# Minibinder design against the putative mRNA interferase YoeB

Target, the putative mRNA interferase YoeB: MNFATRLDLNKRPKKKAKSKTRRESVFQTEFREDLKYWVETDRKAALRIFQLIEAIMRDPFQGIGKPEPLKFLGSGVWSRRITQEHRIVYVVGHERVDFVQARYHY

Starting minibinder: MKLEEAVEKVKKGEMLAKTFLREQPEFREVYERAKDKPKLFAEVLSYAIIYLKEKSPEEVLKQVRKIVDSQ

All structures and binding outcomes here are computed predictions, not measurements.

## Trial 1: K53G

K53G is predicted to render the binder much less potent at binding the target than the starting design. From a binder loop, K53 hydrogen-bonds to target Q28. Glycine has no side chain to offer and keeps no lasting contact, and the binder shifts on the target. The lysine probably helps fix the binder's position, though a more flexible loop could also contribute to the loss. The starting design remains the current lead.

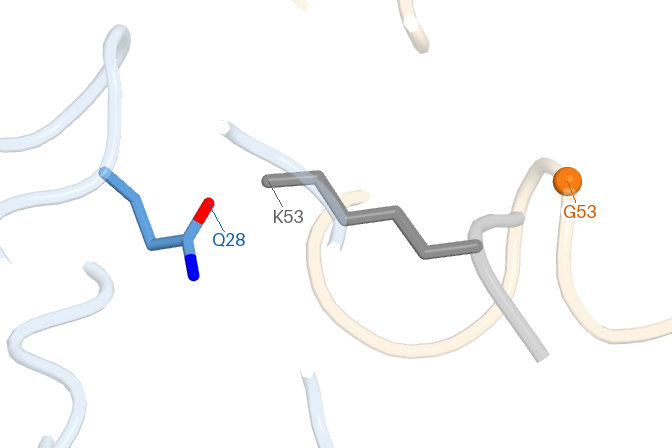
Binder change K53G beside target Q28, with the old side chain in gray, the new residue in orange and the target in blue. These views use one predicted model apiece and draw its polar contacts as dashes; the text goes by what most predictions agree on, which may be fewer bonds.

## Trial 2: P38F and K53Q

As a variant of the current lead, P38F with K53Q is predicted to be a far weaker binder. In the lead, P38 in binder helix 4 rests against target Y106, while binder K53 bonds to target Q28. The variant cannot be placed reliably on the target, so its contacts are unknown and neither change can be singled out. Both are dropped.

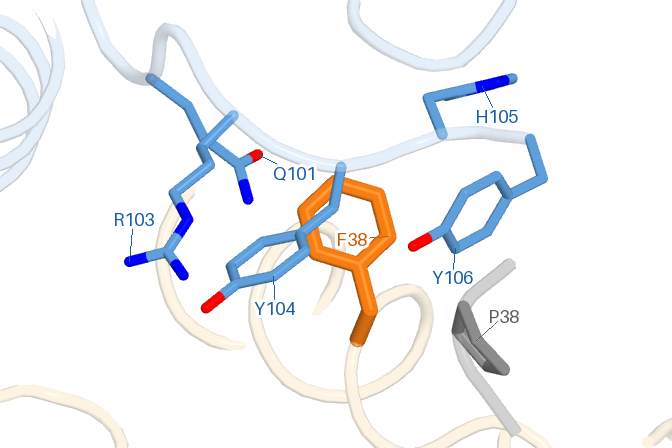
P38F overlaid on the earlier design's pose, near target Q101 and R103 to Y106.

## Trial 3: P38V and I50W

Relative to the current lead, P38V with I50W is expected to bind much worse. Both sit in binder helix 4, where P38 meets target Y106 and I50 fits against target V77, V91 and V100. No dependable binding mode emerges. Tryptophan may be too bulky for that valine patch, but the proline is replaced at the same time, so the cause is unresolved. The lead is unchanged.

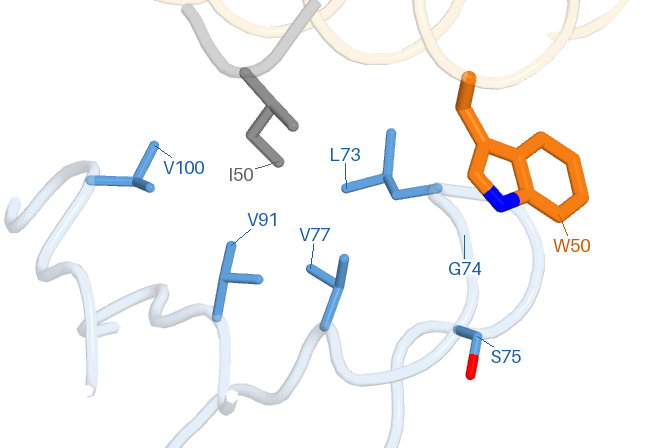
I50W superimposed on the earlier pose, with target L73, V77, V91 and V100.

## Trial 4: L16F and A17L

With L16F and A17L, predicted engagement with the target fades sharply. Binder loop residue L16 lies against target T29, E30 and E33, and A17, in binder helix 2, hydrogen-bonds through its backbone to target E30. The variant's placement is uncertain. A backbone bond needs a close approach, which either larger side chain might obstruct. Neither change is kept.

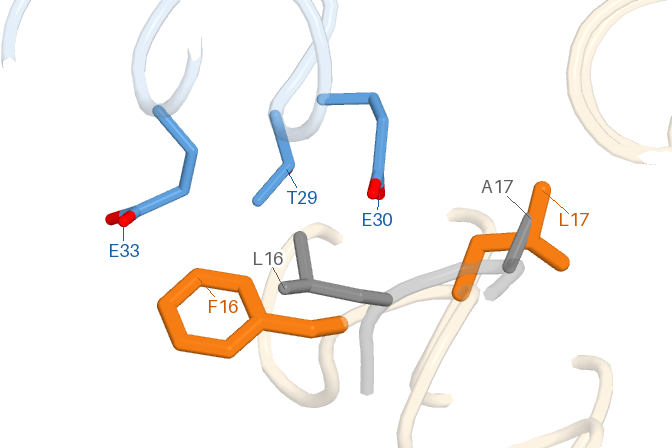
L16F and A17L with target T29, E30 and E33.

## Trial 5: L16I

All told, the L16I variant is predicted to bind the target much more weakly than the current lead. Isoleucine keeps this loop's contacts with target T29 and E30 but no longer reaches E33, and binder K18 loses its backbone hydrogen bond to target E30. The two side chains are alike in size and hydrophobicity, so shape is the likely cause: isoleucine branches closer to the backbone. L16 stays.

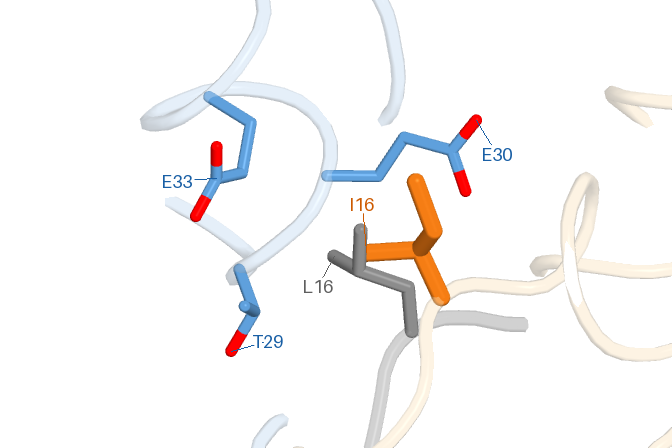
L16I beside target T29, E30 and E33.

## Trial 6: A42Y

A42Y is expected to make the binder less potent at binding the target than the current lead. A42, in binder helix 4, only grazes target Q101, Y104 and H105, whereas tyrosine presses against target R87, V89, Y104 and H105. The wider contact brings no benefit, perhaps because fitting a large ring here strains the rest of the interface. The change is dropped.

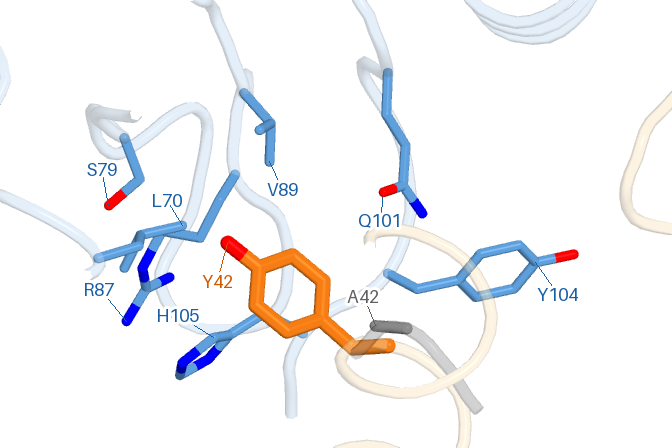
A42Y among target R87, V89, Q101, Y104 and H105.

## Trial 7: S46K

As a variant of the current lead, S46K is expected to be a much weaker binder. S46, in binder helix 4, touches target L73 and hydrogen-bonds to target Q101. With lysine, the prediction settles on no trustworthy arrangement. A long, charged side chain plausibly suits neither the space available nor the hydrophobic neighbor. S46 is retained.

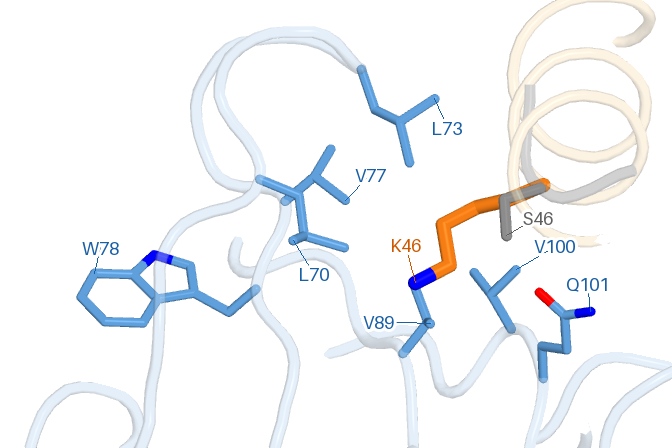
S46K laid onto the earlier pose, with target L73, V77, V89, V100 and Q101.

## Trial 8: P38W

Relative to the current lead, P38W is computed to bind far worse. The compact proline in binder helix 4 sits against target Y106, and the tryptophan variant has no well-defined position on the target. Unlike trials 2 and 3, this trial isolates position 38. Added bulk or the loss of proline's backbone constraint could be responsible. The proline stays.

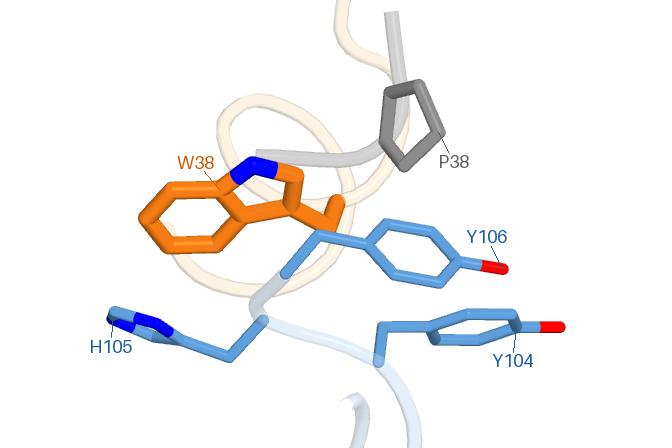
P38W overlaid on the earlier pose, beside target Y104, H105 and Y106.

## Trial 9: F41Y and I67M

With F41Y and I67M, engagement with the target is predicted to intensify. F41, in binder helix 4, makes no persistent target contact, while tyrosine brushes target Y104. Position 67, in binder helix 5, stays out of contact with either side chain. The added hydroxyl may suit the interface edge, or methionine may help the binder's own packing, but so light a contact explains little. Both changes enter the current lead.

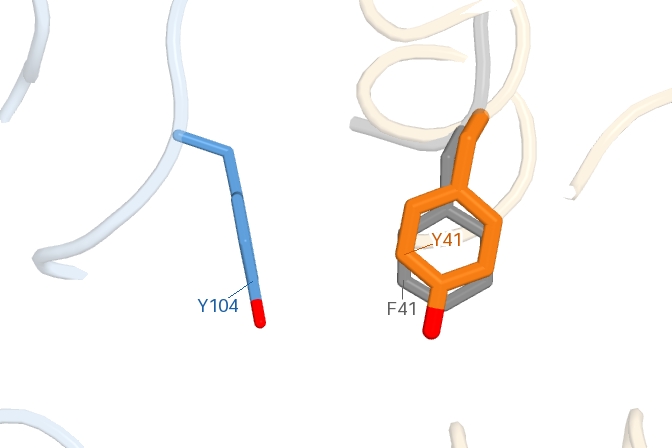
F41Y near target Y104.

## Trial 10: S46F and K53S

All told, the variant with S46F and K53S is computed to bind far more weakly than the current lead. It replaces two hydrogen-bonding binder residues: S46 in helix 4, paired with target Q101, and loop residue K53, paired with target Q28. No reliable complex is predicted. Each position has already proved sensitive alone, so either change could account for the loss. Both are discarded.

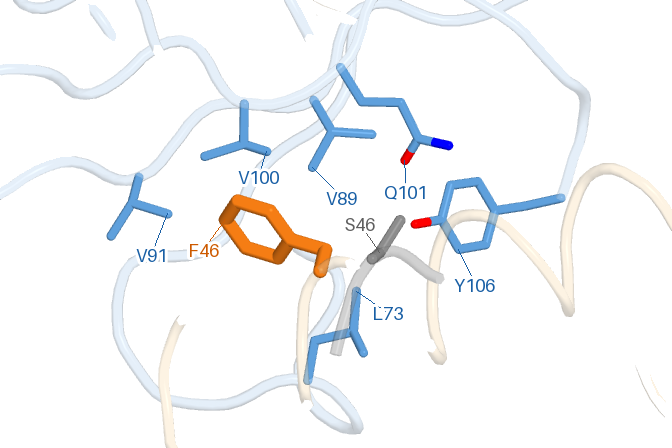
S46F superimposed on the earlier pose, with target L73, V89, V91, V100 and Q101.

## Trial 11: A42T and K53L

A42T with K53L is expected to leave the binder much less potent at binding than the current lead. In the lead, A42 in helix 4 now lies against target Y104, and binder K53 bonds to target Q28. The variant's binding mode is unresolved. Leucine's side chain cannot form that hydrogen bond, a plausible cause given trial 1, but threonine's own effect is unknown. Neither is carried forward.

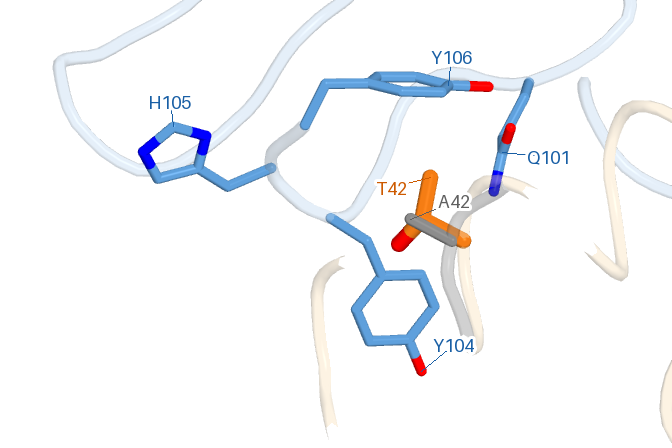
A42T laid onto the earlier pose, near target Q101, Y104, H105 and Y106.

## Trial 12: K18T

As a variant of the current lead, K18T is predicted to be a weaker binder. K18, in binder helix 2, holds its positive charge near that of target R103. Threonine removes this apparent repulsion and contacts target E30, so the contacts alone do not explain the result. A positive charge may be useful overall near the acidic E30, or threonine may suit the helix less well. The change is not kept.

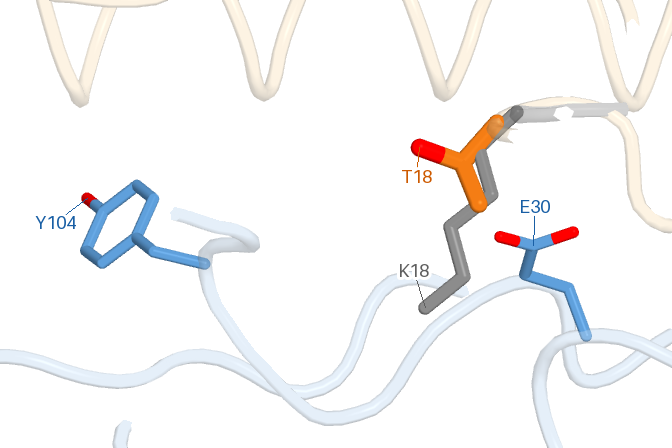
K18T with target E30 and Y104.

## Trial 13: E43L

Relative to the current lead, E43L is predicted to bind worse. E43, in binder helix 4, leans on target F72, and leucine reaches both F72 and L73 of the target. An extra hydrophobic contact would ordinarily look favorable. The outcome instead suggests that the acidic group has value, possibly through its interaction with water or with a positively charged target. The lead stands.

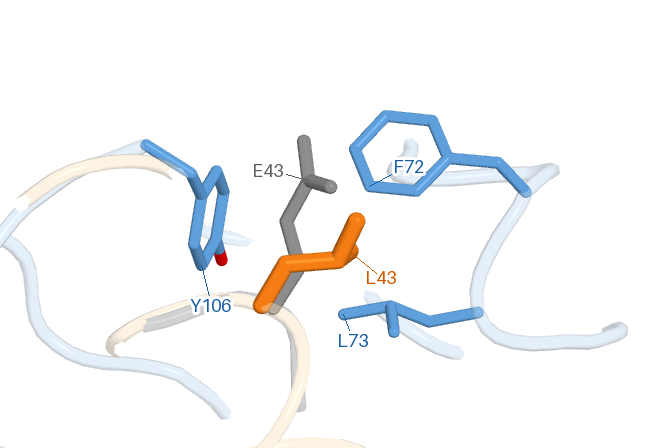
E43L beside target F72, L73 and Y106.

## Trial 14: A42S

The A42S variant's modelled engagement with the target intensifies. Serine preserves this helix 4 position's contact with target Y104 and adds a hydrogen bond to the backbone of target H105. Binder P38 also gains contact with that histidine. A small hydroxyl-bearing side chain seems to find a polar partner here without the bulk of the tyrosine in trial 6. A42S joins the current lead.

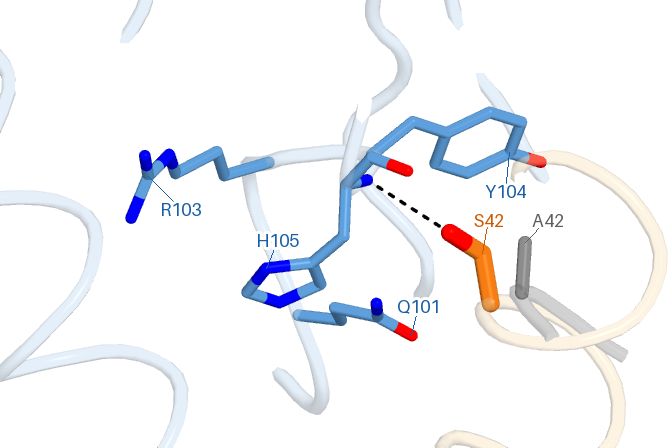
A42S with target Q101, R103, Y104 and H105.

## Trial 15: A48I

All told, the A48I variant is predicted to bind more strongly than the current lead. Neither residue at this position in binder helix 4 holds a contact with the target. Nearby, however, target Q101 gains a hydrogen bond from the backbone of binder S46 and a contact with binder I49, while losing one with binder L45. The effect is presumably indirect, with isoleucine adjusting how the helix sits. A48I is carried forward.

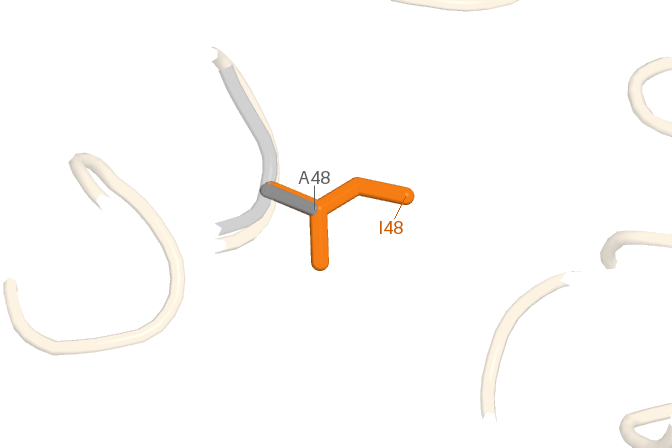
A48I, with no target residue close enough to be drawn.

## Trial 16: I50T and Y51F

I50T with Y51F is expected to render the binder far less potent at binding than the current lead. In binder helix 4, I50 covers target V77, V91 and V100, but the smaller, polar threonine only skims the last two. Binder F51 still touches target L73 but lacks the hydroxyl that bonds to its backbone.

Target Q101 also loses the contacts gained in trial 15. Binder K18 trades its proximity to target R103 for a salt bridge with target E30, evidently too little compensation. Lost hydrophobic burial and the missing hydrogen bond may both matter. Both changes are dropped.

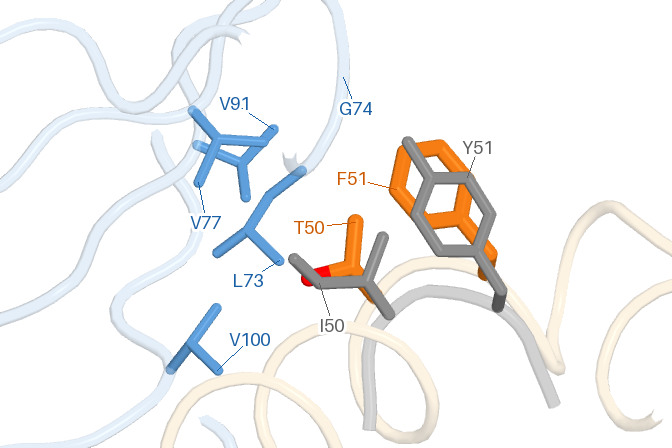
I50T and Y51F with target L73, G74, V77, V91 and V100.

## Trial 17: S46M

As a variant of the current lead, S46M is modelled as a much weaker binder. S46, in binder helix 4, bonds to target Q101 through both side chain and backbone. Methionine contacts target L73, V89 and Q101 but makes neither bond, and binder I49 parts from target Q101. A new backbone hydrogen bond from binder G13 to target T29 does not offset this. Together with trial 7, this suggests a need for a small polar residue. Serine stays.

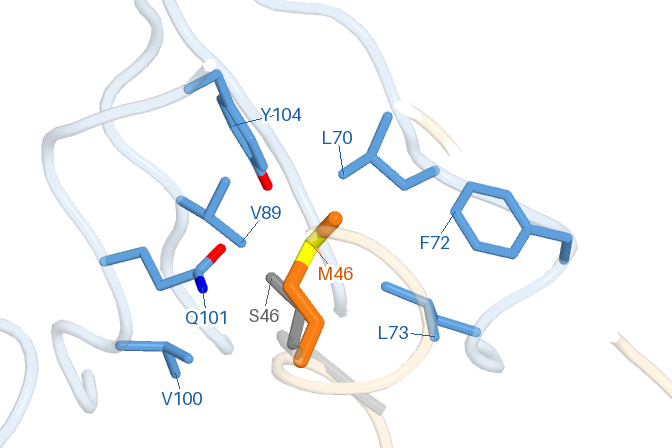
S46M among target L73, V89, V100 and Q101.

## Trial 18: L16G

Relative to the current lead, L16G is expected to bind much worse. Leucine in this binder loop spans target T29, E30 and E33, whereas glycine hardly reaches E30. Farther away, binder P38 loses contact with target H105. Taken with L16I, the result suggests that both the reach and the shape of leucine help seat the binder. The lead is unchanged.

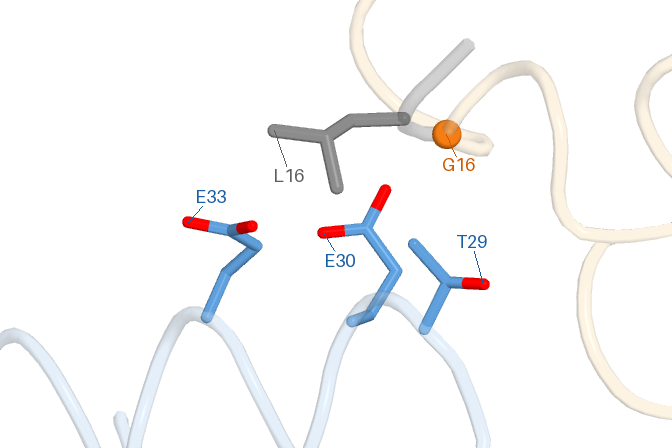
L16G beside target T29, E30 and E33.

## Trial 19: K18R and E43D

With K18R and E43D, predicted engagement with the target intensifies. R18, in binder helix 2, keeps lysine's backbone hydrogen bond to target E30 and remains near target R103. It adds salt bridges to target E30 and D34, a hydrogen bond to the E30 backbone, and close contact with target E30 and H105. In binder helix 4, the shorter D43 retains the negative charge and the contact with target F72.

Binder S42 exchanges its bond to the target H105 backbone for side-chain and backbone bonds to target Q101, which loses its bond to the backbone of binder S46. Binder P38 gains contact with target Y104. Arginine's broad guanidinium group can serve several partners at once, a plausible source of the gain, but neither change is tested alone. Both are kept.

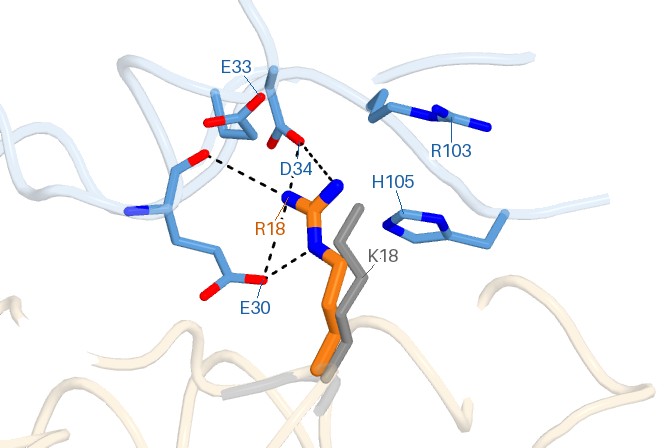
K18R with target E30, E33, D34, R103 and H105.

## The final design

The best design overall comes from trial 19 and carries K18R, F41Y, A42S, E43D, A48I and I67M. It is predicted to bind far better than the starting design, with a confidently modelled interface.

Final sequence: MKLEEAVEKVKKGEMLARTFLREQPEFREVYERAKDKPKLYSDVLSYIIIYLKEKSPEEVLKQVRKMVDSQ

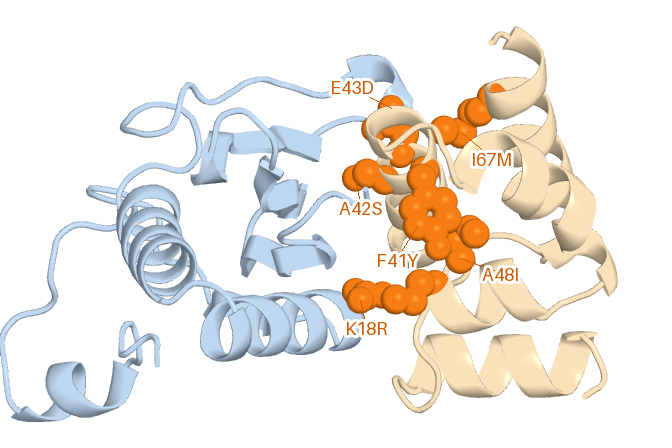
The whole final complex, with the target in pale blue, the binder in pale orange and side chains that differ from the start as orange spheres.

## What YoeB wants from a binder

Along target T29 to D34, the predictions favor leucine at binder position 16 and a close approach that lets the backbone at 17 and 18 bond to target E30. A long, positive side chain appears to suit position 18 despite nearby target R103, with arginine reaching both E30 and D34.

Binder helix 4 carries most of the remaining interface. The predictions favor small hydrogen-bonding serines at 42 and 46, facing target Q101, and proline at 38 against target Y104 to Y106. They also favor an acidic residue at 43 beside target F72, and isoleucine at 48, apparently as indirect support. Binder I50 covers the target's valine patch and binder Y51 bonds to the target L73 backbone, although their separate contributions are untested, as are those of binder Y41 and M67. Beyond the helix, binder K53 is worth keeping for its bond to target Q28.

The predictions argue against bulky replacements at binder positions 38, 42 and 46, against trimming or reshaping L16, and against giving up hydrogen bonds or charge merely to touch more of the target.